A Minibinder on the Helical Face of an Alpha/Beta Hydrolase

The target is an alpha/beta fold hydrolase from Pseudomonadota, a member of a large and varied enzyme superfamily. The binder is a minibinder, a small protein that places two helices against it. All structures and binding outcomes described here are computed predictions; none is a laboratory measurement.

Target sequence: MPHFASPFVTASDAHPIRSRPPPREIGRFAETSSVRWLRRVFAVLNRTAPSASARLAYALLTRPPRVPERAWEAAIRAQAHTSALPFGTGRLAVYEWGTGPAVLLVHGWGARATHFGKLVPALVASGRRVVAFDAPAHGRSSGRHTTLPDFAEAVAAVAGHAGEIQSLIAHSFGVAMALWAQAEWGLRVQRQVLFSSLDHCQWVTEEFARLVDLPSAVIERGRQLMVERTNGRMTWDALSVADWLRQSTAPTLLLHDADDAEVPIHHFFNLMKACAQRPLDLHVTEGLGHHRLLGDAGVIARVMDFLHAPGH

Starting design: MPKTFEFEIGGFTFTIDIDGSTDDLIDSFLDQFDDYPDDMSDEDLETFLFILAAVLIINNADDDDDDD

Predicted structure:
């Protein structure tokens, strides 16, 4: 379903030496015809009904797509103990595997808990309890649309429900939500692994505007609607992943693929620079892109090494 | 004058409530799109998006004071 609530850029033609990437690497926007048609819609609306254009942009940015679950995701989900956590006027789907110290998984925009599914067996085998959830309006959780403060609050709510969190693992926009939960909702973790992160949340709206060719005035109005409709619970300037990461004290592994076509590698370097006065463990891969690093055996081994390392 | 119109795309019926606010129309279209069980063909997607654009243009002509 070509639903452009996601901030992601479609697959890049910048992969000259790799074999053909798997369909999941291209993401939910592999249906590039939907981007072409959406550009046409916005081109007409921007000229004739710019208020409607801004409202459509807002709606797309607040409605995560629910892409079909892959067979391997369904298999790992079937092994979970599944429960529901009341949240707002609805419920969050919560998944648990294994026993032991808790690892909280936070997925990105338009994803779901089982996007981490290839990492789950290694975590369980290491004697850890894995806790994951579908964010509001994602996967099997309630709602069709959500806001950034609701997503961040949901991270904290699941963490509170799960008890003490030893480690946190987050991907993409989920990194922003997890760090914000730590900064503003009191979430504490002993270690964190941060995948494929952007350096500030407003960038997502800028990429959406670039993707569908929105004038500055239209996307500025869309951003303003987001602030208005969260009753001032957010400001775009305050949604700095770099600032939250700098303030975080947990030992951190920051991972990014150099060929990430959805979140360019300069976000990783910006985060590294912002944290120059604190130690970070860093890992850069090549040829895996935005998503495939979550299931790469070498990456999984690196994550497990980090989680086992003395900070004890 | 009827308040709602129906149209078919790919064998599935969609409805438009032309008296709704711009936000209500957008939400209705996107909710129905989300409920579409399979990926739309390029032709069906073009039709869907054309109808959406046309409805939003018509609705916005009447919606000058209600947008904040």
């Amino acid at each position: 379903m070509p639903h452009f609530a996601s901030p992601f850029v479609t697959a890049s033609d910048a992969h000259p030496i790799r074999s053909r990437p798997p369909p999941r690497e291209i993401g939910r926007f592999a249906e590039t015809s939907s981007v072409r048609w959406l550009r046409r819609v916005f081109a007409v609306l921007n000229r004739t009904a710019p208020s409607a254009s801004a409202r459509l942009a807002y709606a797309l940015l607040t409605r995560p797509p629910r892409v079909p679950e892959r067979a391997w995701e369904a298999a790992i989900r079937a092994q979970a103990h599944t429960s529901a956590l009341p949240f707002g006027t609805g419920r969050l789907a919560v998944y648990e595997w294994g026993t032991g110290p808790a690892v909280l998984l936070v997925h990105g925009w338009g994803a779901r808990a089982t996007h981490f599914g290839k990492l789950v067996p290694a975590l369980v085998a290491s004697g850890r309890r894995v806790v994951a959830f579908d964010a509001p309006a994602h996967g099997r959780s309630s709602g069709r649309h959500t806001t950034l403060p609701d997503f961040a609050e949901a991270v904290a709510a699941v963490a509170g429900h799960a008890g003490e969190i030893q480690s946190l693992i987050a991907h993409s926009f989920g990194v922003a939500m997890a760090l914000w939960a730590q900064a503003e909702w009191g979430l504490r973790v002993q270690r964190q692994v941060l995948f494929s992160s952007l350096d500030h949340c407003q960038w997502v709206t800028e990429e959406f505007a670039r993707l569908v060719d929105l004038p500055s005035a239209v996307i500025e109005r869309g951003r303003q609607l987001m602030v208005e409709r969260t009753n001032g619970r957010m400001t775009w300037d305050a949604l700095s992943v770099a600032d939250w990461l700098r303030q975080s004290t947990a030992p951190t592994l920051l991972l990014h693929d150099a060929d990430d076509a959805e979140v360019p590698i300069h976000h990783f370097f910006n985060l590294m620079k912002a944290c120059a006065q604190r130690p970070l463990d860093l890992h850069v891969t090549e040829g895996l892109g935005h998503h495939r690093l979550l299931g790469d055996a070498g990456v999984i081994a690196r994550v497990m090494d980090f989680l086992h390392a003395p900070g004890h | 004058m009827p308040k709602t119109f129906e149209f078919e795309i790919g064998g599935f019926t969609f409805t438009i409530d032309i008296d709704g606010s711009t936000d209500d129309l957008i939400d209705s279209f996107l909710d129905q799109f989300d409920d579409y069980p399979d990926d739309m063909s390029d032709e069906d997607l073009e039709t869907f998006l054309f109808i959406l654009a046309a409805v939003l243009i018509i609705n916005n002509a009447d919606d000058d004071d209600d947008d904040d």

The site lies mostly on target helices. One part is largely nonpolar, with Trp37, Leu38, Val41, Val44 and Leu45, and is edged by the polar residues Ser33, Ser34 and Thr48. Another part is rich in positive charge, with Arg55, Arg63, Arg144 and Arg229. In the starting model, binder helix 1 runs along the arginines, where Asp23, Asp27, Asp31, Asp34 and Asp35 form salt bridges. Binder helix 2 covers the Trp37 region with Leu45, Glu46 and Leu49.

1. The first mutation is p.Leu49Phe, in binder helix 2. The leucine rests against target Trp37. The p.Leu49Phe mutant's grip on the target is predicted to be tighter than before, and it becomes the best design so far. Phe49 keeps the contact with Trp37 and adds one with target Val41, while binder Leu45 loses its contact with target Ser34. A likely reason for the gain is that the larger aromatic ring offers more nonpolar surface to this greasy patch.

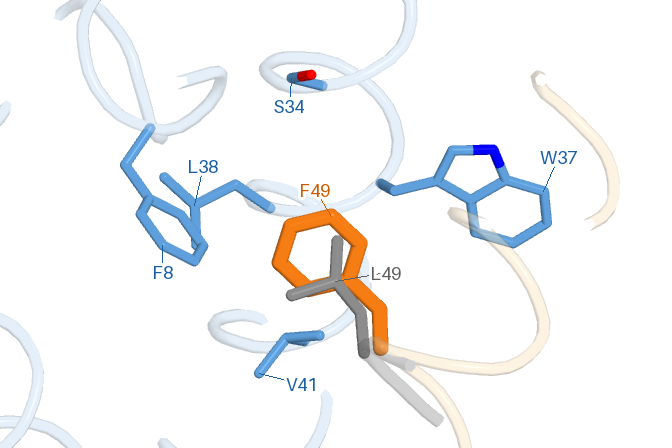
Close-up of p.Leu49Phe with target residues Phe8, Ser34, Trp37, Leu38 and Val41; the old side chain is gray, the new one orange and the target's residues blue. Here and below, any dashes link polar atoms that lie close in one sampled model; some don't hold up in repeat predictions, and the text doesn't count them.

2. The next mutation is p.Glu46Lys, also in helix 2, where the glutamate lies against target Trp37. Model output for p.Glu46Lys indicates improved binding to the target, and the mutation is carried forward. Lys46 still lies against Trp37, and binder Asn60 gives up a contact with target Ala52. The contact list therefore does not account for the gain. One possible inference is that a positive charge suits the face of an aromatic ring better than a negative one.

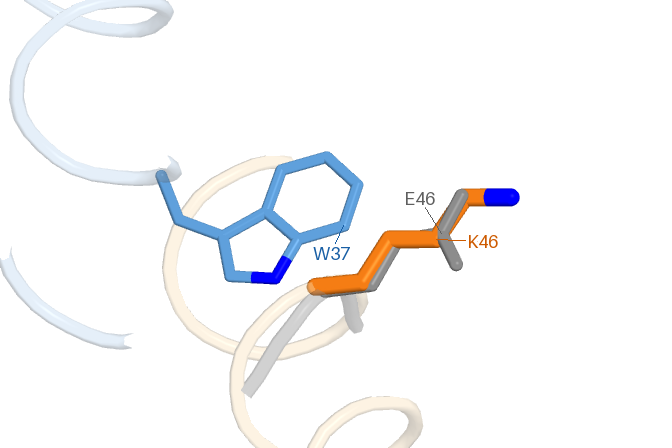
Close-up of p.Glu46Lys with target residue Trp37.

3. The mutation p.Thr4Ile lies in the binder's first strand, where the threonine has no steady contact with the target. For this mutant, the interface is predicted to bind no differently, and the best design so far is kept. Ile4 makes no steady contact either. The likely explanation is distance: a change from polar to nonpolar here does not meet the target's surface.

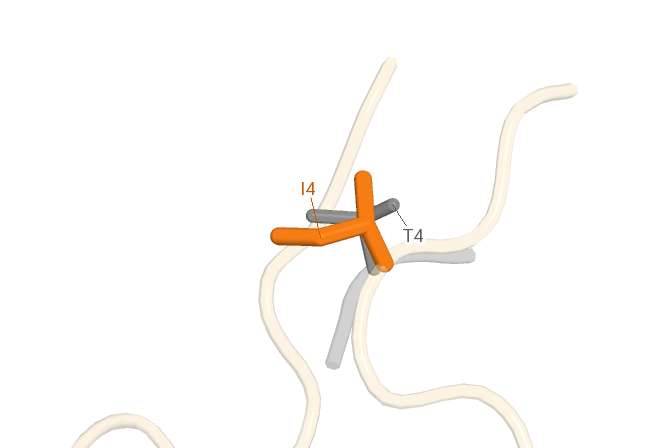
Close-up of p.Thr4Ile, with no target residue close enough to be drawn.

4. Four mutations come together in helix 2: p.Leu45Glu, p.Thr47Glu, p.Ile57Thr and p.Asn59His. Leu45 packs against target Ser33, and Ile57 makes only marginal contact with target Val44, Leu45 and Thr48. Thr47 and Asn59 have no steady contact. The combined mutant's grip on the target is predicted to be tighter than before, and all four mutations are carried forward. Glu45 now hydrogen-bonds to target Ser33 and Ser34, including the backbone of Ser34, and Thr57 hydrogen-bonds to target Thr48 while packing against it. Glu47 and His59 remain without steady contacts. It seems likely that polar side chains suit this polar edge better than the greasy ones they replace, but the trial cannot divide the credit among the four.

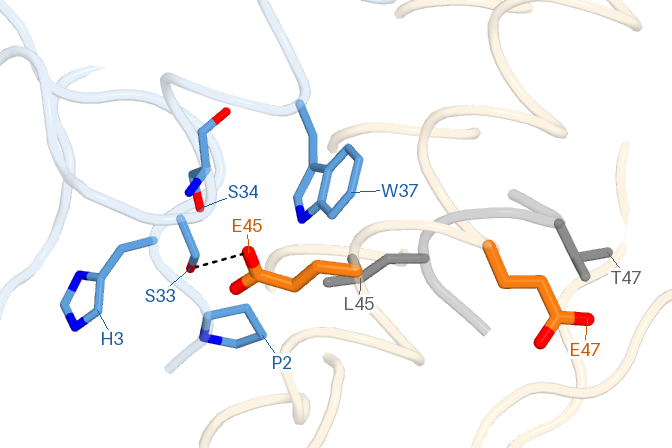
Close-up of p.Leu45Glu and p.Thr47Glu with target residues Pro2, His3, Ser33, Ser34 and Trp37.

5. The mutation p.Asp23Ser is in helix 1, where the aspartate forms salt bridges with target Arg55 and Arg229. Model output for p.Asp23Ser points to impaired binding to the target, so the best design so far is unchanged. Ser23 keeps only a hydrogen bond to Arg229, and the salt bridge between binder Asp42 and target Arg36 also disappears. The probable cause is the loss of negative charge beside two arginines.

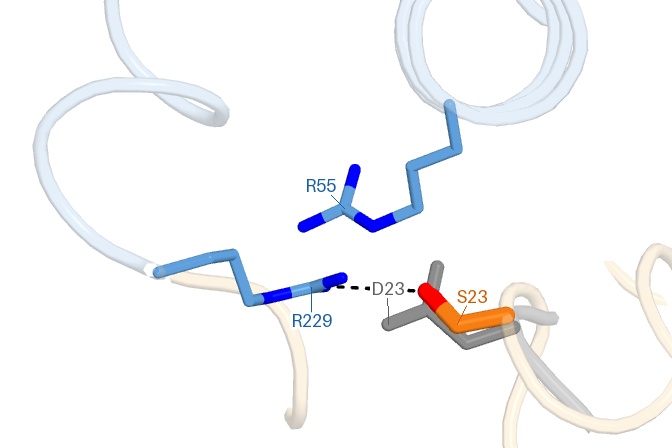
Close-up of p.Asp23Ser with target residues Arg55 and Arg229.

6. The mutation p.Leu25Ile is also in helix 1, at a position with no steady target contact. For this mutant, the interface is predicted to bind worse, and the mutation is not kept. Ile25 has no steady contact either, so the contacts do not explain the loss. An effect within the binder itself is possible, but nothing here shows one.

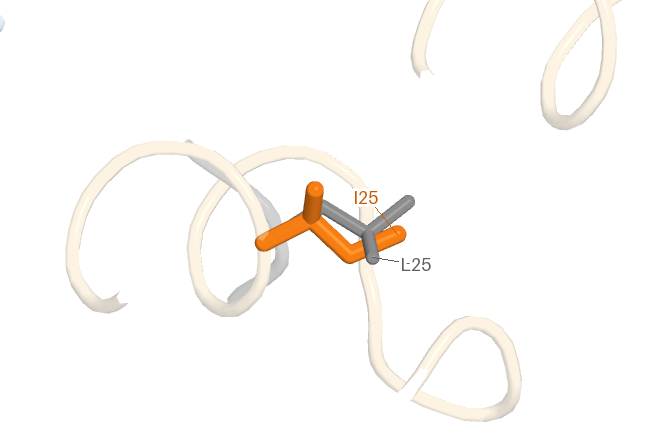
Close-up of p.Leu25Ile, with no target residue close enough to be drawn.

7. The mutation p.Asp67Gly lies in the binder's C-terminal tail, where the aspartate has no steady contact with the target. The mutant's grip on the target is predicted to be no tighter or looser than before, and the best design so far stays in place. Gly67 also lacks a steady contact, which fits a tail residue whose charge matters little to the interface.

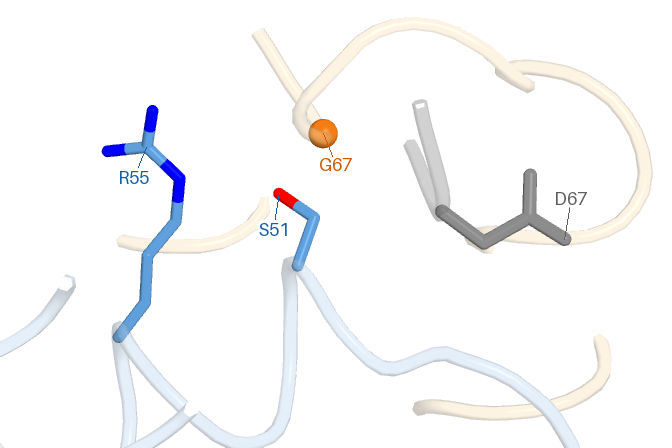
Close-up of p.Asp67Gly, with the old binder laid onto the new pose and target residues Ser51 and Arg55.

8. The mutation p.Asp31Tyr is in the middle of helix 1. Asp31 forms salt bridges with target Arg63 and Arg144, packs against Arg144, and hydrogen-bonds to it through its own backbone. Model output for p.Asp31Tyr shows severely impaired binding to the target, and the mutation is dropped. Tyr31 packs against both arginines and keeps the backbone hydrogen bond, but the salt bridges are gone. Contact with a neutral ring apparently does not make up for the missing negative charge.

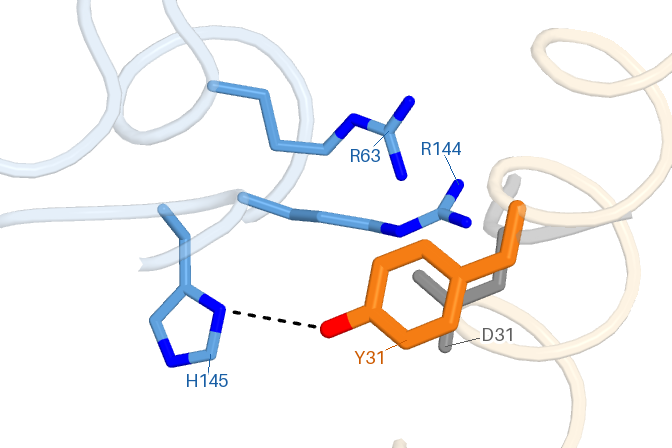
Close-up of p.Asp31Tyr with target residues Arg63, Arg144 and His145.

9. This mutant combines p.Ile26Phe, p.Asp39Glu, p.Phe49Tyr and p.Asp67Asn. Ile26 packs against target Arg55 and Leu56, and Phe49 against target Trp37, Leu38 and Val41; Asp39 and Asp67 have no steady contacts. For this mutant, the interface is predicted to bind far worse, and the best design so far remains. The model does not settle on a reliable placement for the binder, so there are no new contacts to interpret and no single mutation can be blamed.

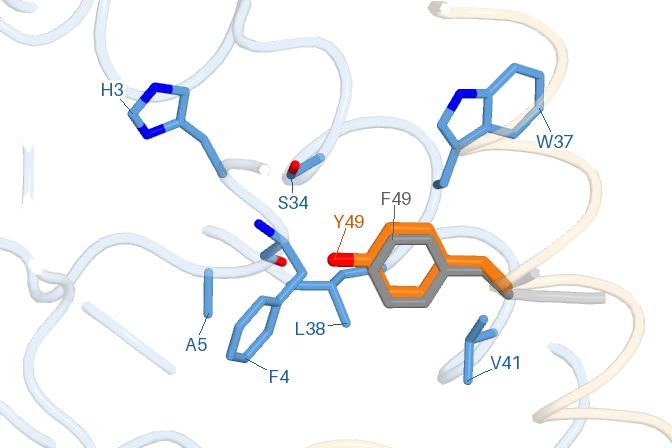
Close-up of p.Phe49Tyr, laid onto the earlier design's pose, with target residues His3, Phe4, Ala5, Ser34, Trp37, Leu38 and Val41.

10. Here p.Asp27Gln, p.Tyr36Leu, p.Leu52Val and p.Thr57Tyr are made together. Asp27 forms a salt bridge with target Arg63, Thr57 hydrogen-bonds to target Thr48 and packs against it, Leu52 only grazes target Leu56, and Tyr36 has no steady contact. The mutant's grip on the target is predicted to be far looser than before, and none of the four is kept. Gln27 retains a hydrogen bond to Arg63 without the salt bridge, while Tyr57 packs against Thr48 without the hydrogen bond. Leu36 and Val52 have no steady contacts. The binder also shifts on the target, and Phe49 loses Leu38. Lost charge pairing at position 27 may contribute, but the mutations are not separated.

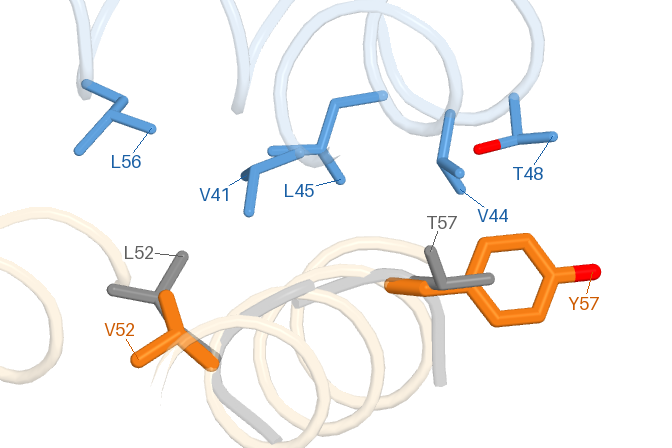
Close-up of p.Thr57Tyr and p.Leu52Val with target residues Val41, Val44, Leu45, Thr48 and Leu56.

11. The next set is p.Ser21Lys, p.Phe33Tyr, p.Tyr36Ala and p.Phe50Ala. None of the four original residues has a steady target contact. Model output for this mutant suggests impaired binding to the target, and the best design so far stands. Yet contacts are gained: Tyr33 packs against target Pro2 and Phe4 and hydrogen-bonds to Ser34, Ala36 lightly touches Pro2, and the binder's Ala53 reaches Val44. Lys21 and Ala50 make no steady contact. The contacts do not explain the loss, and its source among the four is unknown.

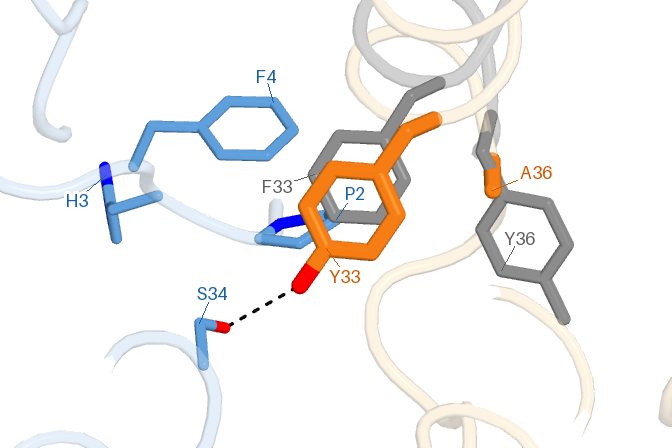
Close-up of p.Phe33Tyr and p.Tyr36Ala with target residues Pro2, His3, Phe4 and Ser34.

12. This mutant carries p.Asp23Phe, p.Glu45Thr, p.Phe50His and p.Asp67Tyr. Asp23 bridges target Arg55 and Arg229, and Glu45 hydrogen-bonds to target Ser33 and Ser34; Phe50 and Asp67 have no steady contacts. For this mutant, the interface is predicted to bind far worse, and the set is discarded. Phe23 packs against target Arg55, Tyr58, Leu225 and Arg229, and Thr45 packs against Trp37 but loses the serine hydrogen bonds. His50 and Tyr67 stay without steady contacts. Loss of negative charge at position 23 is a plausible part of the cause, though the other mutations may share it.

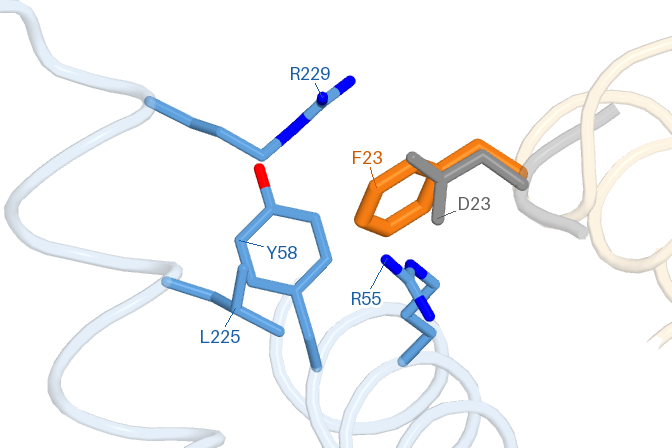
Close-up of p.Asp23Phe with target residues Arg55, Tyr58, Leu225 and Arg229.

13. The mutation p.Ala53Met is in helix 2, where the alanine packs against target Val41. The mutant's grip on the target is predicted to be looser than before, and alanine is retained. Met53 keeps Val41 and adds Val44, so the contacts alone do not explain the result. The longer side chain may simply be too large for the space.

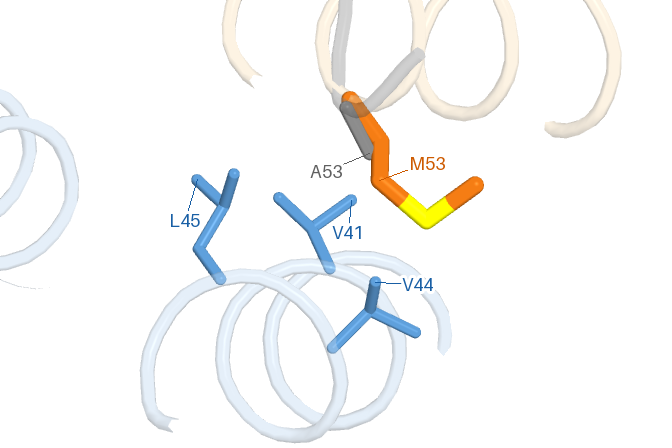
Close-up of p.Ala53Met with target residues Val41, Val44 and Leu45.

14. The mutations p.Gly10Ala, p.Phe33Tyr, p.Glu45Ile and p.Asp66Gly are made together. Glu45 hydrogen-bonds to target Ser33 and Ser34, while the other three positions have no steady contacts. Model output for this mutant shows severely impaired binding to the target, and the best design so far is again kept. Ile45 packs against Ser33 and Trp37 but cannot replace the hydrogen bonds. Tyr33 and Gly66 make only light contacts, Ala10 makes none, and binder Asp42 no longer packs against Trp37. Putting a nonpolar side chain at the serine edge may contribute, but the trial does not isolate it.

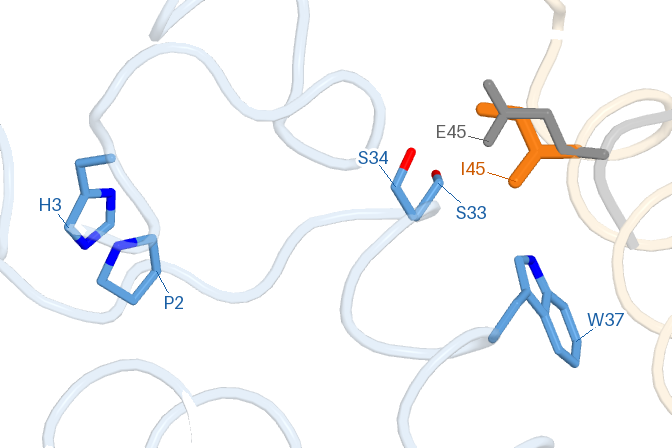
Close-up of p.Glu45Ile with target residues Pro2, His3, Ser33, Ser34 and Trp37.

The overall best is the mutant from paragraph 4, which also carries p.Leu49Phe and p.Glu46Lys. It is predicted to bind far better than the starting design.

Final design: MPKTFEFEIGGFTFTIDIDGSTDDLIDSFLDQFDDYPDDMSDEDEKEFFFILAAVLTIHNADDDDDDD

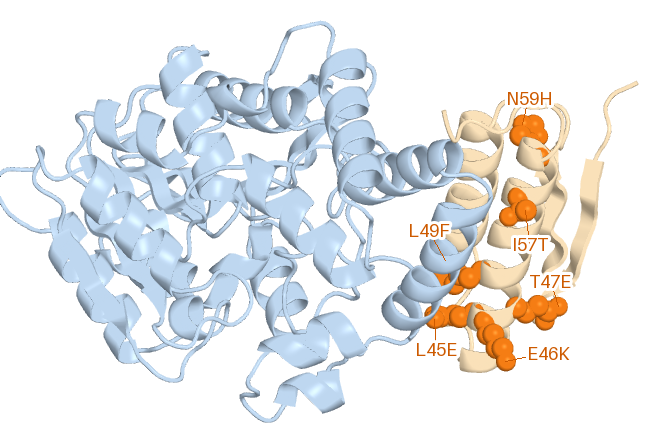
The whole final complex, with the target pale blue, the binder pale orange and the side chains that differ from the start shown as orange spheres.

What this target wants from a binder, as far as the predictions favor anything, is negative charge on one helix and a mixed surface on the other. On helix 1, aspartates at positions 23 and 31 face the target's arginines, and single mutations support keeping both: serine at 23 is worse, and tyrosine at 31 is far worse even though it still packs. Asp27 probably belongs with them, but its only replacement came in a group.

On helix 2, position 49 favors phenylalanine over leucine against Trp37 and Val41, and position 46 favors lysine over glutamate. Position 53 favors small alanine over methionine. At position 45, glutamate suits Ser33 and Ser34, and at 57, threonine suits Thr48; both lessons stay tentative because every change there came with others.

The predictions advise against trading an aspartate that pairs with arginine for a neutral side chain, and against counting added contacts as added affinity. Positions away from the target need checking too: p.Thr4Ile and p.Asp67Gly change little, whereas p.Leu25Ile is predicted to weaken binding without touching the target.